Nanobody replacements against a DUF6538 domain-containing protein

The starting design is a nanobody that sits across helices, a loop and a strand of a DUF6538 domain-containing protein from Acetobacter pomorum.

Target sequence: MGTDMLRLLGSHYHFRRTIPHVLLPLLGRTEISLSLQTNSKRVARERAAGLYARTEEFFSKAKVMYEDASPEDLRKLIALYQDIIRDTHRMIAIEDERVKAERTYEQAHGSTSTRCRA

Starting design: QVQLQESGGGLVQAGGSLRLSCATSTHISDFPTMAWFRQAPGKEREFVAVLNWDDGSTDYANSVKNRFTISRDNAKNTVYLQMNSLKPEDTAVYYCAAIHVGLIRDYLEFIENWGQGTQVTVSS

Predicted structure:
Amino acid sequence: MGTDMLRLLGSHYHFRRTIPHVLLPLLGRTEISLSLQTNSKRVARERAAGLYARTEEFFSKAKVMYEDASPEDLRKLIALYQDIIRDTHRMIAIEDERVKAERTYEQAHGSTSTRCRA
Amino acid sequence: QVQLQESGGGLVQAGGSLRLSCATSTHISDFPTMAWFRQAPGKEREFVAVLNWDDGSTDYANSVKNRFTISRDNAKNTVYLQMNSLKPEDTAVYYCAAIHVGLIRDYLEFIENWGQGTQVTVSS
Repeated sequence: MGTDMLRLLGSHYHFRRTIPHVLLPLLGRTEISLSLQTNSKRVARERAAGLYARTEEFFSKAKVMYEDASPEDLRKLIALYQDIIRDTHRMIAIEDERVKAERTYEQAHGSTSTRCRA
Repeated sequence: QVQLQESGGGLVQAGGSLRLSCATSTHISDFPTMAWFRQAPGKEREFVAVLNWDDGSTDYANSVKNRFTISRDNAKNTVYLQMNSLKPEDTAVYYCAAIHVGLIRDYLEFIENWGQGTQVTVSS
């Protein structure tokens, strides 16, 4: 279950998860495939765990709503799914900027060994 | 934010050909669906072609079927629209779209990732 969510495509890990069959007409695909924008398996696992939780919440809600969905309900489901994608990319971008800034600070001010890790 | 950039438009005589390109700022595999739309002056934006990234399946508007071909280049994160046997009716601004859902025809308002458009003008 854990590392089964990862697929290396080129130089980056991708989050992979089967979409419940009932939702195929909504999402138009059988499997989520989304770049985690990292070549680090450790970082990929952390990012995938977050996506797993968010997609689980979405699938649970969508399965209940989709069977009796009004057009407005379908619009809400589409928006929620797009939010997951948008938020994932935004969170990755923020983390990458933070790591880059931390490295610049470390090079300018020396080691961080006593502050962050033993 | 995904950024989409169309290119390849221009002026062409009827019966001619053009190939449009749409480059993305992120990995194309993040979008299960890529599509082309067009908008003629005074008309609503209309569907032209769609490609499902996962299985490579395609679909086309009836008005362009057998004349237009949508394709992709994974290495370049680029989607193409090959337009053959062009007619004056094909004159429009052509837009590339990146789409996360399968209900494209019924839910056009949820397409948030559009390119800037490229003008295609077909003269008689």

All structures and effects here come from computational prediction, and none is measured at the bench. Residues are numbered sequentially along each chain, not by an antibody scheme.

The binder's CDR1 meets the target strand at L34 and S35, while CDR2 touches the target loop at G28 and R29. CDR3 lies along the target helix from R75 to R86 and also reaches target P25 to L27. Each mutant is made from and compared with the working design, the best so far.

1. D30→Y replaces a CDR1 aspartate that rests against target L34 and H89 and hydrogen-bonds to the S35 backbone. Computed binding goes down. The mutant has no reliable placement on the target; a bulky ring probably cannot reproduce the short carboxylate's bond to the strand.

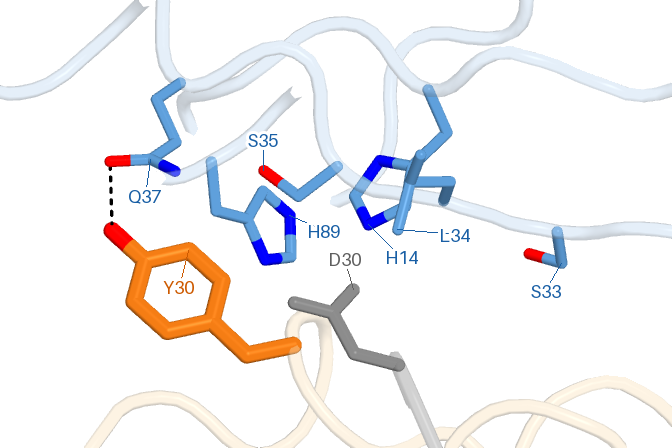
D30→Y near target L34, S35 and H89, with the old side chain gray, the new one orange and target residues blue. Each close-up shows one of several predicted models, with close polar atoms joined by dashes; only those that persist from model to model count as bonds in the text.

2. G102→F adds a side chain where the CDR3 backbone hydrogen-bonds to the backbone of target L26 and L27. Predicted affinity is lower. The binding geometry is uncertain, but so close an approach may leave no room for a ring.

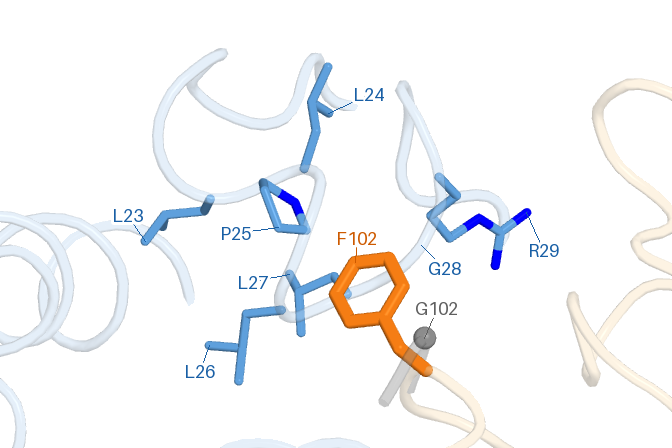
G102→F overlaid on the earlier pose, near target L26 and L27.

3. F110→T changes a CDR3 residue that lies on target R75, I78 and A79 and bonds to Q82 through its backbone. The modelled interface deteriorates, and no dependable pose emerges. Threonine is probably too small to cover this stretch of helix.

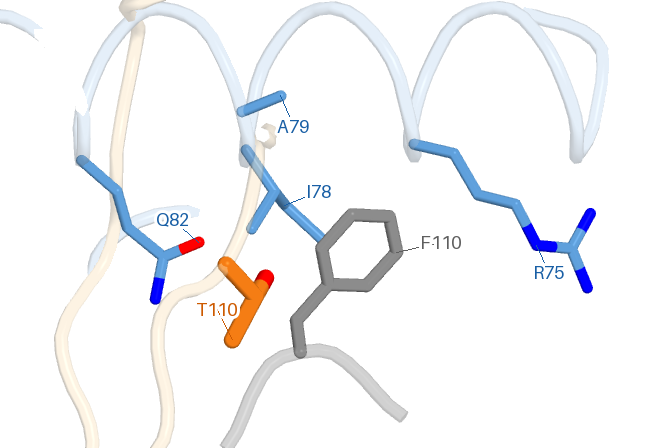
F110→T overlaid on the earlier pose, near target R75, I78 and A79.

4. L103→K alters the CDR3 leucine touching target P25 and L26. The replacement is expected to reduce affinity. New contacts cannot be assigned, though a charged amine plausibly suits this nonpolar patch poorly.

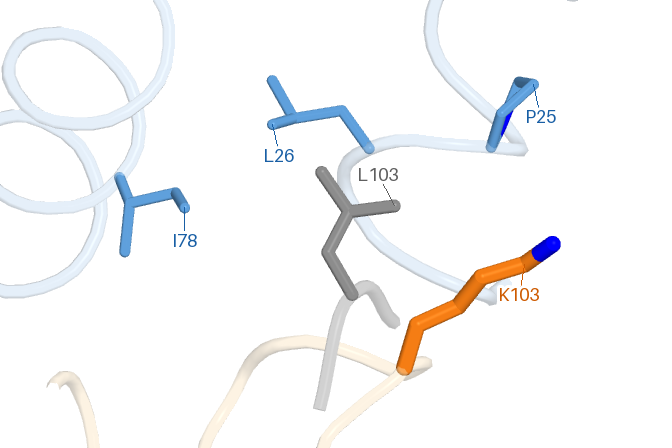
L103→K overlaid on the earlier pose, near target P25 and L26.

5. E109→F exchanges the CDR3 glutamate that forms a salt bridge with target R75. Computed binding goes down, with the pose left uncertain. Loss of the charge pair is the likely cause.

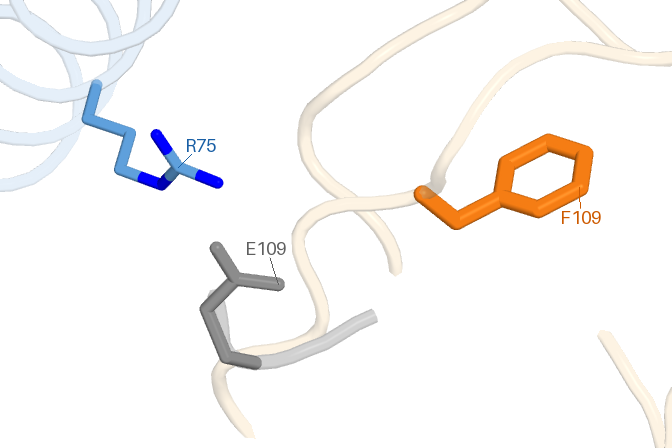
E109→F overlaid on the earlier pose, near target R75.

6. P32→S replaces the CDR1 proline resting on target R29. Predicted affinity is lower, and the starting sequence remains the working design. The prediction settles on no clear arrangement; serine may give up proline's packing without supplying anything in return.

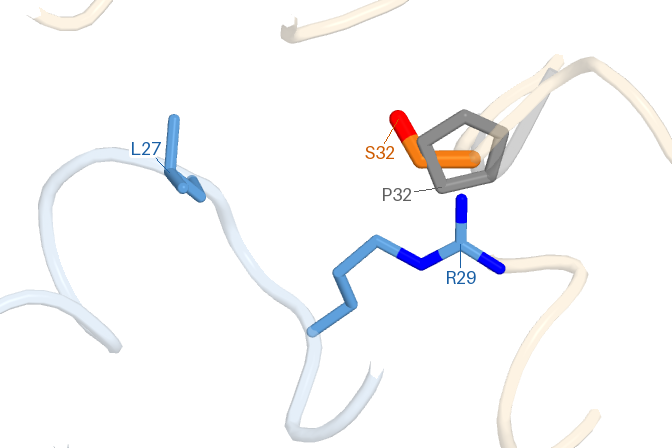
P32→S overlaid on the earlier pose, near target L27 and R29.

7. P32→G removes that same side chain from beside target R29. Computed binding goes up sharply, and this becomes the working design. Glycine only grazes R29, but the backbones of binder S29 and D30 now hydrogen-bond to that arginine, and binder H27 reaches target L9. CDR3 loses contacts with target P25 and L74 and its backbone bond to L26. Glycine may allow CDR1 a conformation that neither proline nor serine readily adopts.

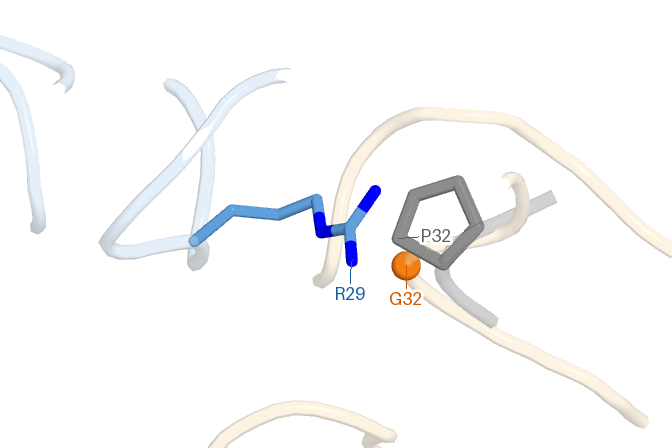
P32→G beside target R29.

8. I104→P changes a CDR3 residue with no persistent target contact. The modelled interface deteriorates severely, leaving no trustworthy pose. Direct contacts do not explain this; proline may distort the loop near binder G102.

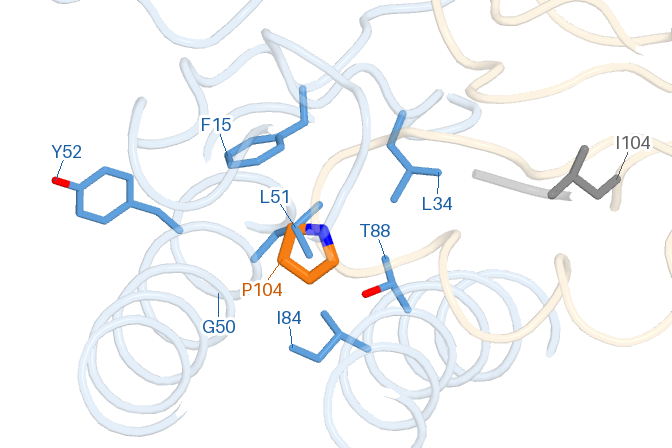
I104→P overlaid on the earlier pose, with target F15, L34 and I84.

9. D30→Y is now made alongside G32, where the aspartate hydrogen-bonds to target S33 and the L34 and S35 backbone, and its own backbone bonds to R29. Predicted affinity is much lower. The mutant cannot be placed with confidence, and tyrosine probably disrupts this polar network.

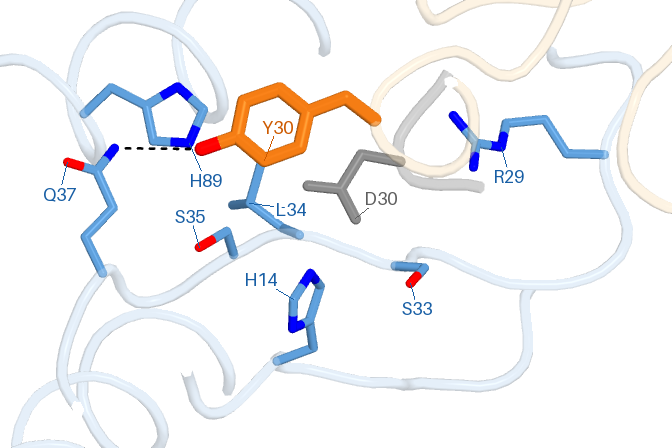
D30→Y near target R29, S33, L34 and S35.

10. D30→S puts a small hydroxyl side chain at the same site on the target strand. Computed binding goes down. Serine makes only marginal contact with target R29 and S33 to S35, and binder L103 leaves target L26. Polarity alone seems insufficient without aspartate's reach or charge.

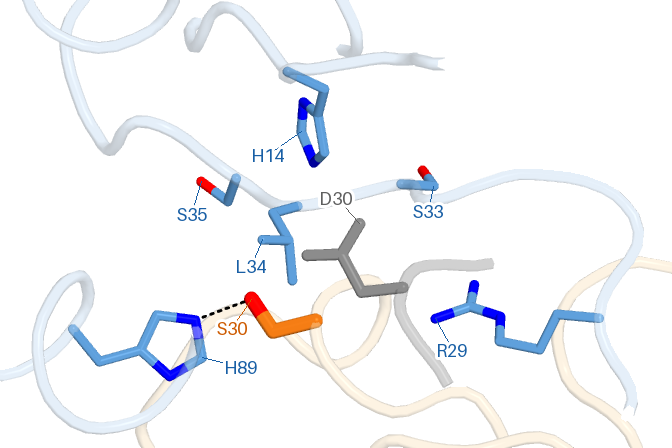
D30→S near target R29, S33, L34 and S35.

11. D30→F swaps the strand-bonding aspartate for a nonpolar ring. This is expected to reduce affinity greatly. No reliable pose is found, and phenylalanine's inability to accept ordinary hydrogen bonds from the strand is a likely reason.

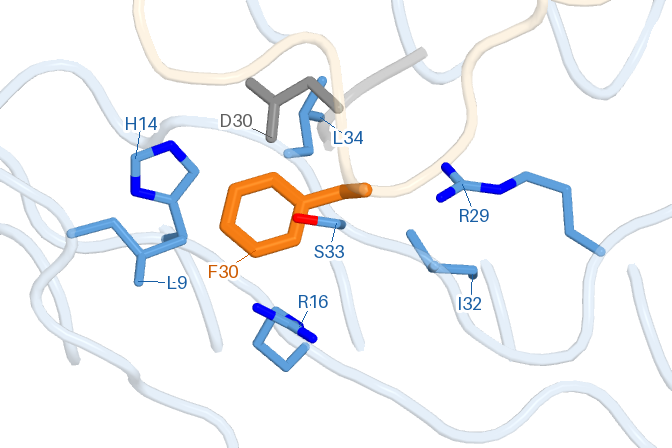
D30→F overlaid on the earlier pose, near target R29, S33 and L34.

12. W53→H + H100→Q changes a CDR2 tryptophan without lasting target contact and a CDR3 histidine lying against target I85. Computed binding goes down steeply, and the placement is unresolved. Losing the ring against I85 may matter, but the two effects cannot be separated.

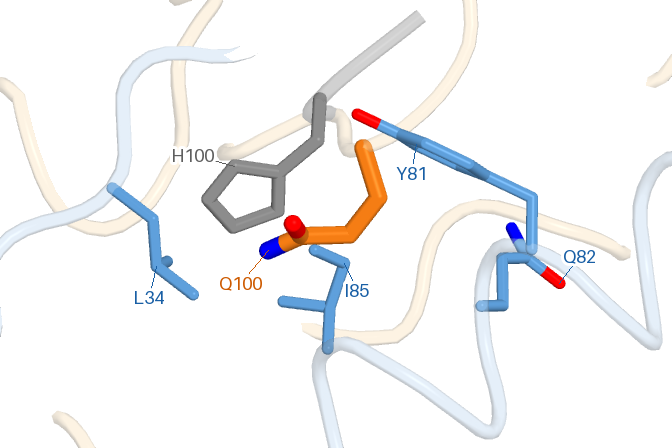
H100→Q near target Y81, Q82 and I85.

13. W53→T + I99→S changes the same tryptophan and a CDR3 isoleucine that just brushes target Q82. Predicted affinity is higher, and both replacements enter the working design. Neither new residue adds a contact, but binder E112 now touches and hydrogen-bonds to target Q82, while binder L103 loses target L26. Smaller side chains may let the loops resettle, though neither replacement can be credited alone.

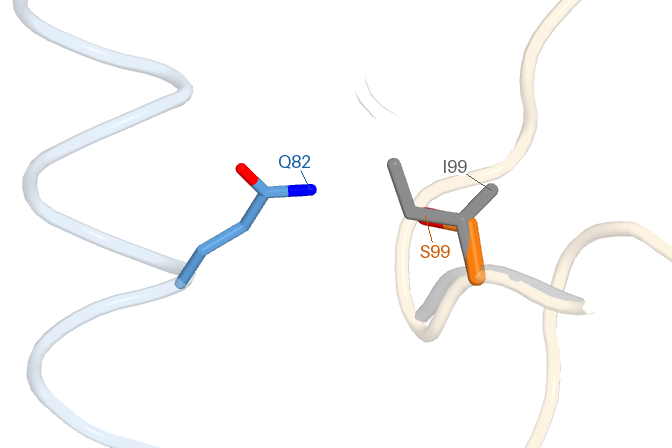
I99→S beside target Q82.

14. H100→F replaces the histidine that touches target I85 and now also bonds to target R29 through its backbone. The modelled interface improves, and F100 is carried forward. Its ring lies across target Q82, I85 and H89. Binder V2 gains contact with H89, binder D30 trades hydrogen bonds to target H14 and S33 for one to H89, and binder H27 shifts from target L9 to H14. A larger, less polar ring probably covers these successive helical turns better.

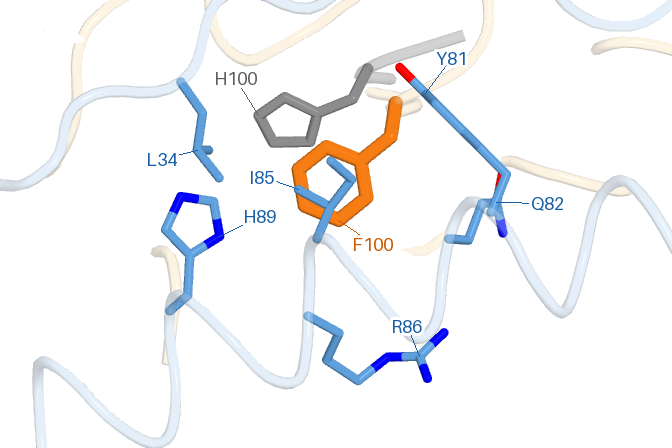
H100→F near target Q82, I85 and H89.

15. S29→H alters a CDR1 serine that hydrogen-bonds to target S33 and, through its backbone, to target R29. Computed binding is essentially unchanged, so the working design keeps serine. Histidine retains only the backbone bond. Binder S99 gains a hydrogen bond to target Q82, while binder D54 and F100 lose packing against R29 and Q82, respectively. These shifts may roughly cancel.

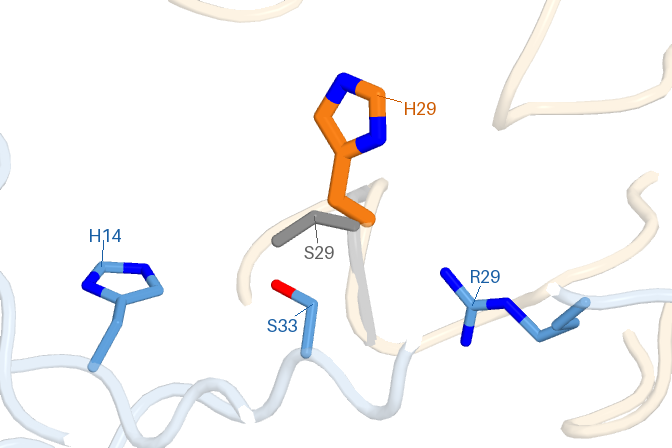
S29→H near target H14, R29 and S33.

16. F100→R exchanges the ring spanning target Q82, I85 and H89 for a long, charged side chain. Predicted affinity is far lower. Arginine keeps only I85. Binder V2 and H27 lose their packing on target H89 and H14, and binder D30 its bond to H89, although binder Y107 and F110 gain helix contacts. A flexible cation probably fits this surface poorly, especially near target R86.

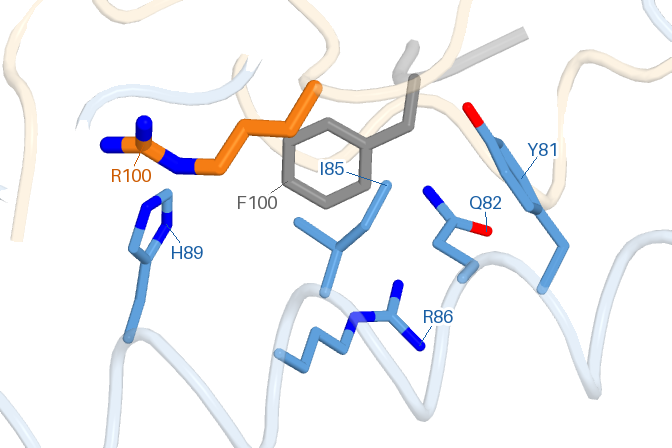
F100→R near target Q82, I85, R86 and H89.

17. D30→A + G32→L changes the aspartate bonded to target R29, S35 and H89 and the glycine skimming R29. The modelled interface deteriorates markedly, with no credible pose. Alanine lacks the carboxylate and leucine may crowd the loop, but their shares are unknown.

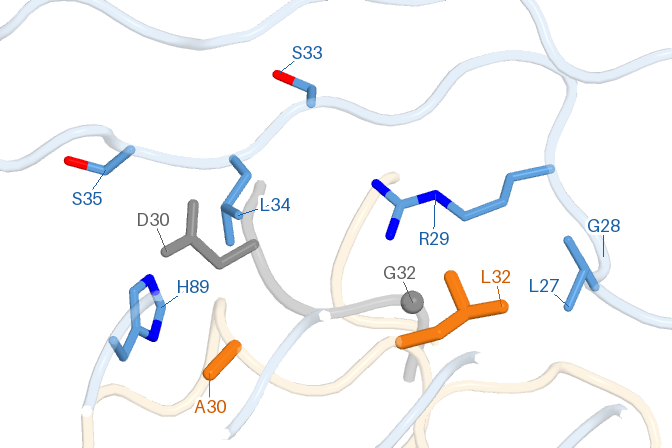
D30→A + G32→L near target R29, L34, S35 and H89.

The best design overall is mutant 14, carrying P32→G + W53→T + I99→S + H100→F. Its predicted affinity is much higher than that of the starting design, and its interface is modelled with confidence.

Final design: QVQLQESGGGLVQAGGSLRLSCATSTHISDFGTMAWFRQAPGKEREFVAVLNTDDGSTDYANSVKNRFTISRDNAKNTVYLQMNSLKPEDTAVYYCAASFVGLIRDYLEFIENWGQGTQVTVSS

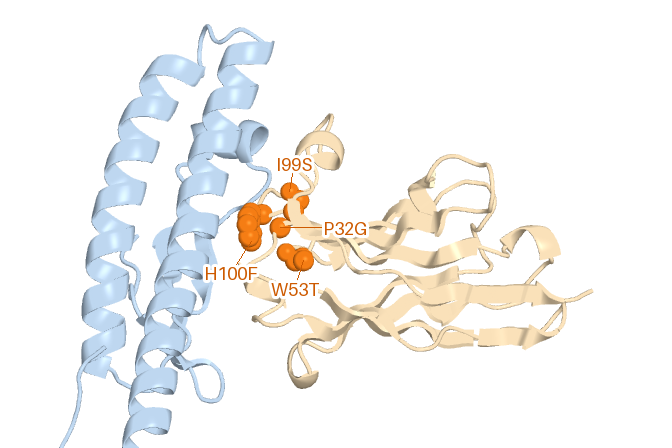
The final complex, with the target pale blue, the binder pale orange and side chains that differ from the start as orange spheres.

The predictions favor a binder that hydrogen-bonds to this target's loop and strand while covering its helix with nonpolar side chains. In CDR1, that means aspartate at 30, bonding to the target's S35 backbone and H89, and glycine at 32, which appears to help the neighboring backbone engage target R29. Binder position 29 accepts serine or histidine. In CDR2, D54 pairs with target R29, though no replacement tests it.

In CDR3, the predictions favor phenylalanine at 100 against target Q82, I85 and H89, phenylalanine at 110 against R75 and I78, and glycine at 102 for a backbone bond to L27. Binder E109 and E112 supply acidic partners for target R75 and R86, with only E109 tested. Binder T53 and S99 are favored as a pair. The changes to avoid in the binder, by the same predictions, are losing the carboxylate at 30 or 109, adding bulk at 102, shrinking 110, placing positive charge at 100 or 103, and putting proline at 104.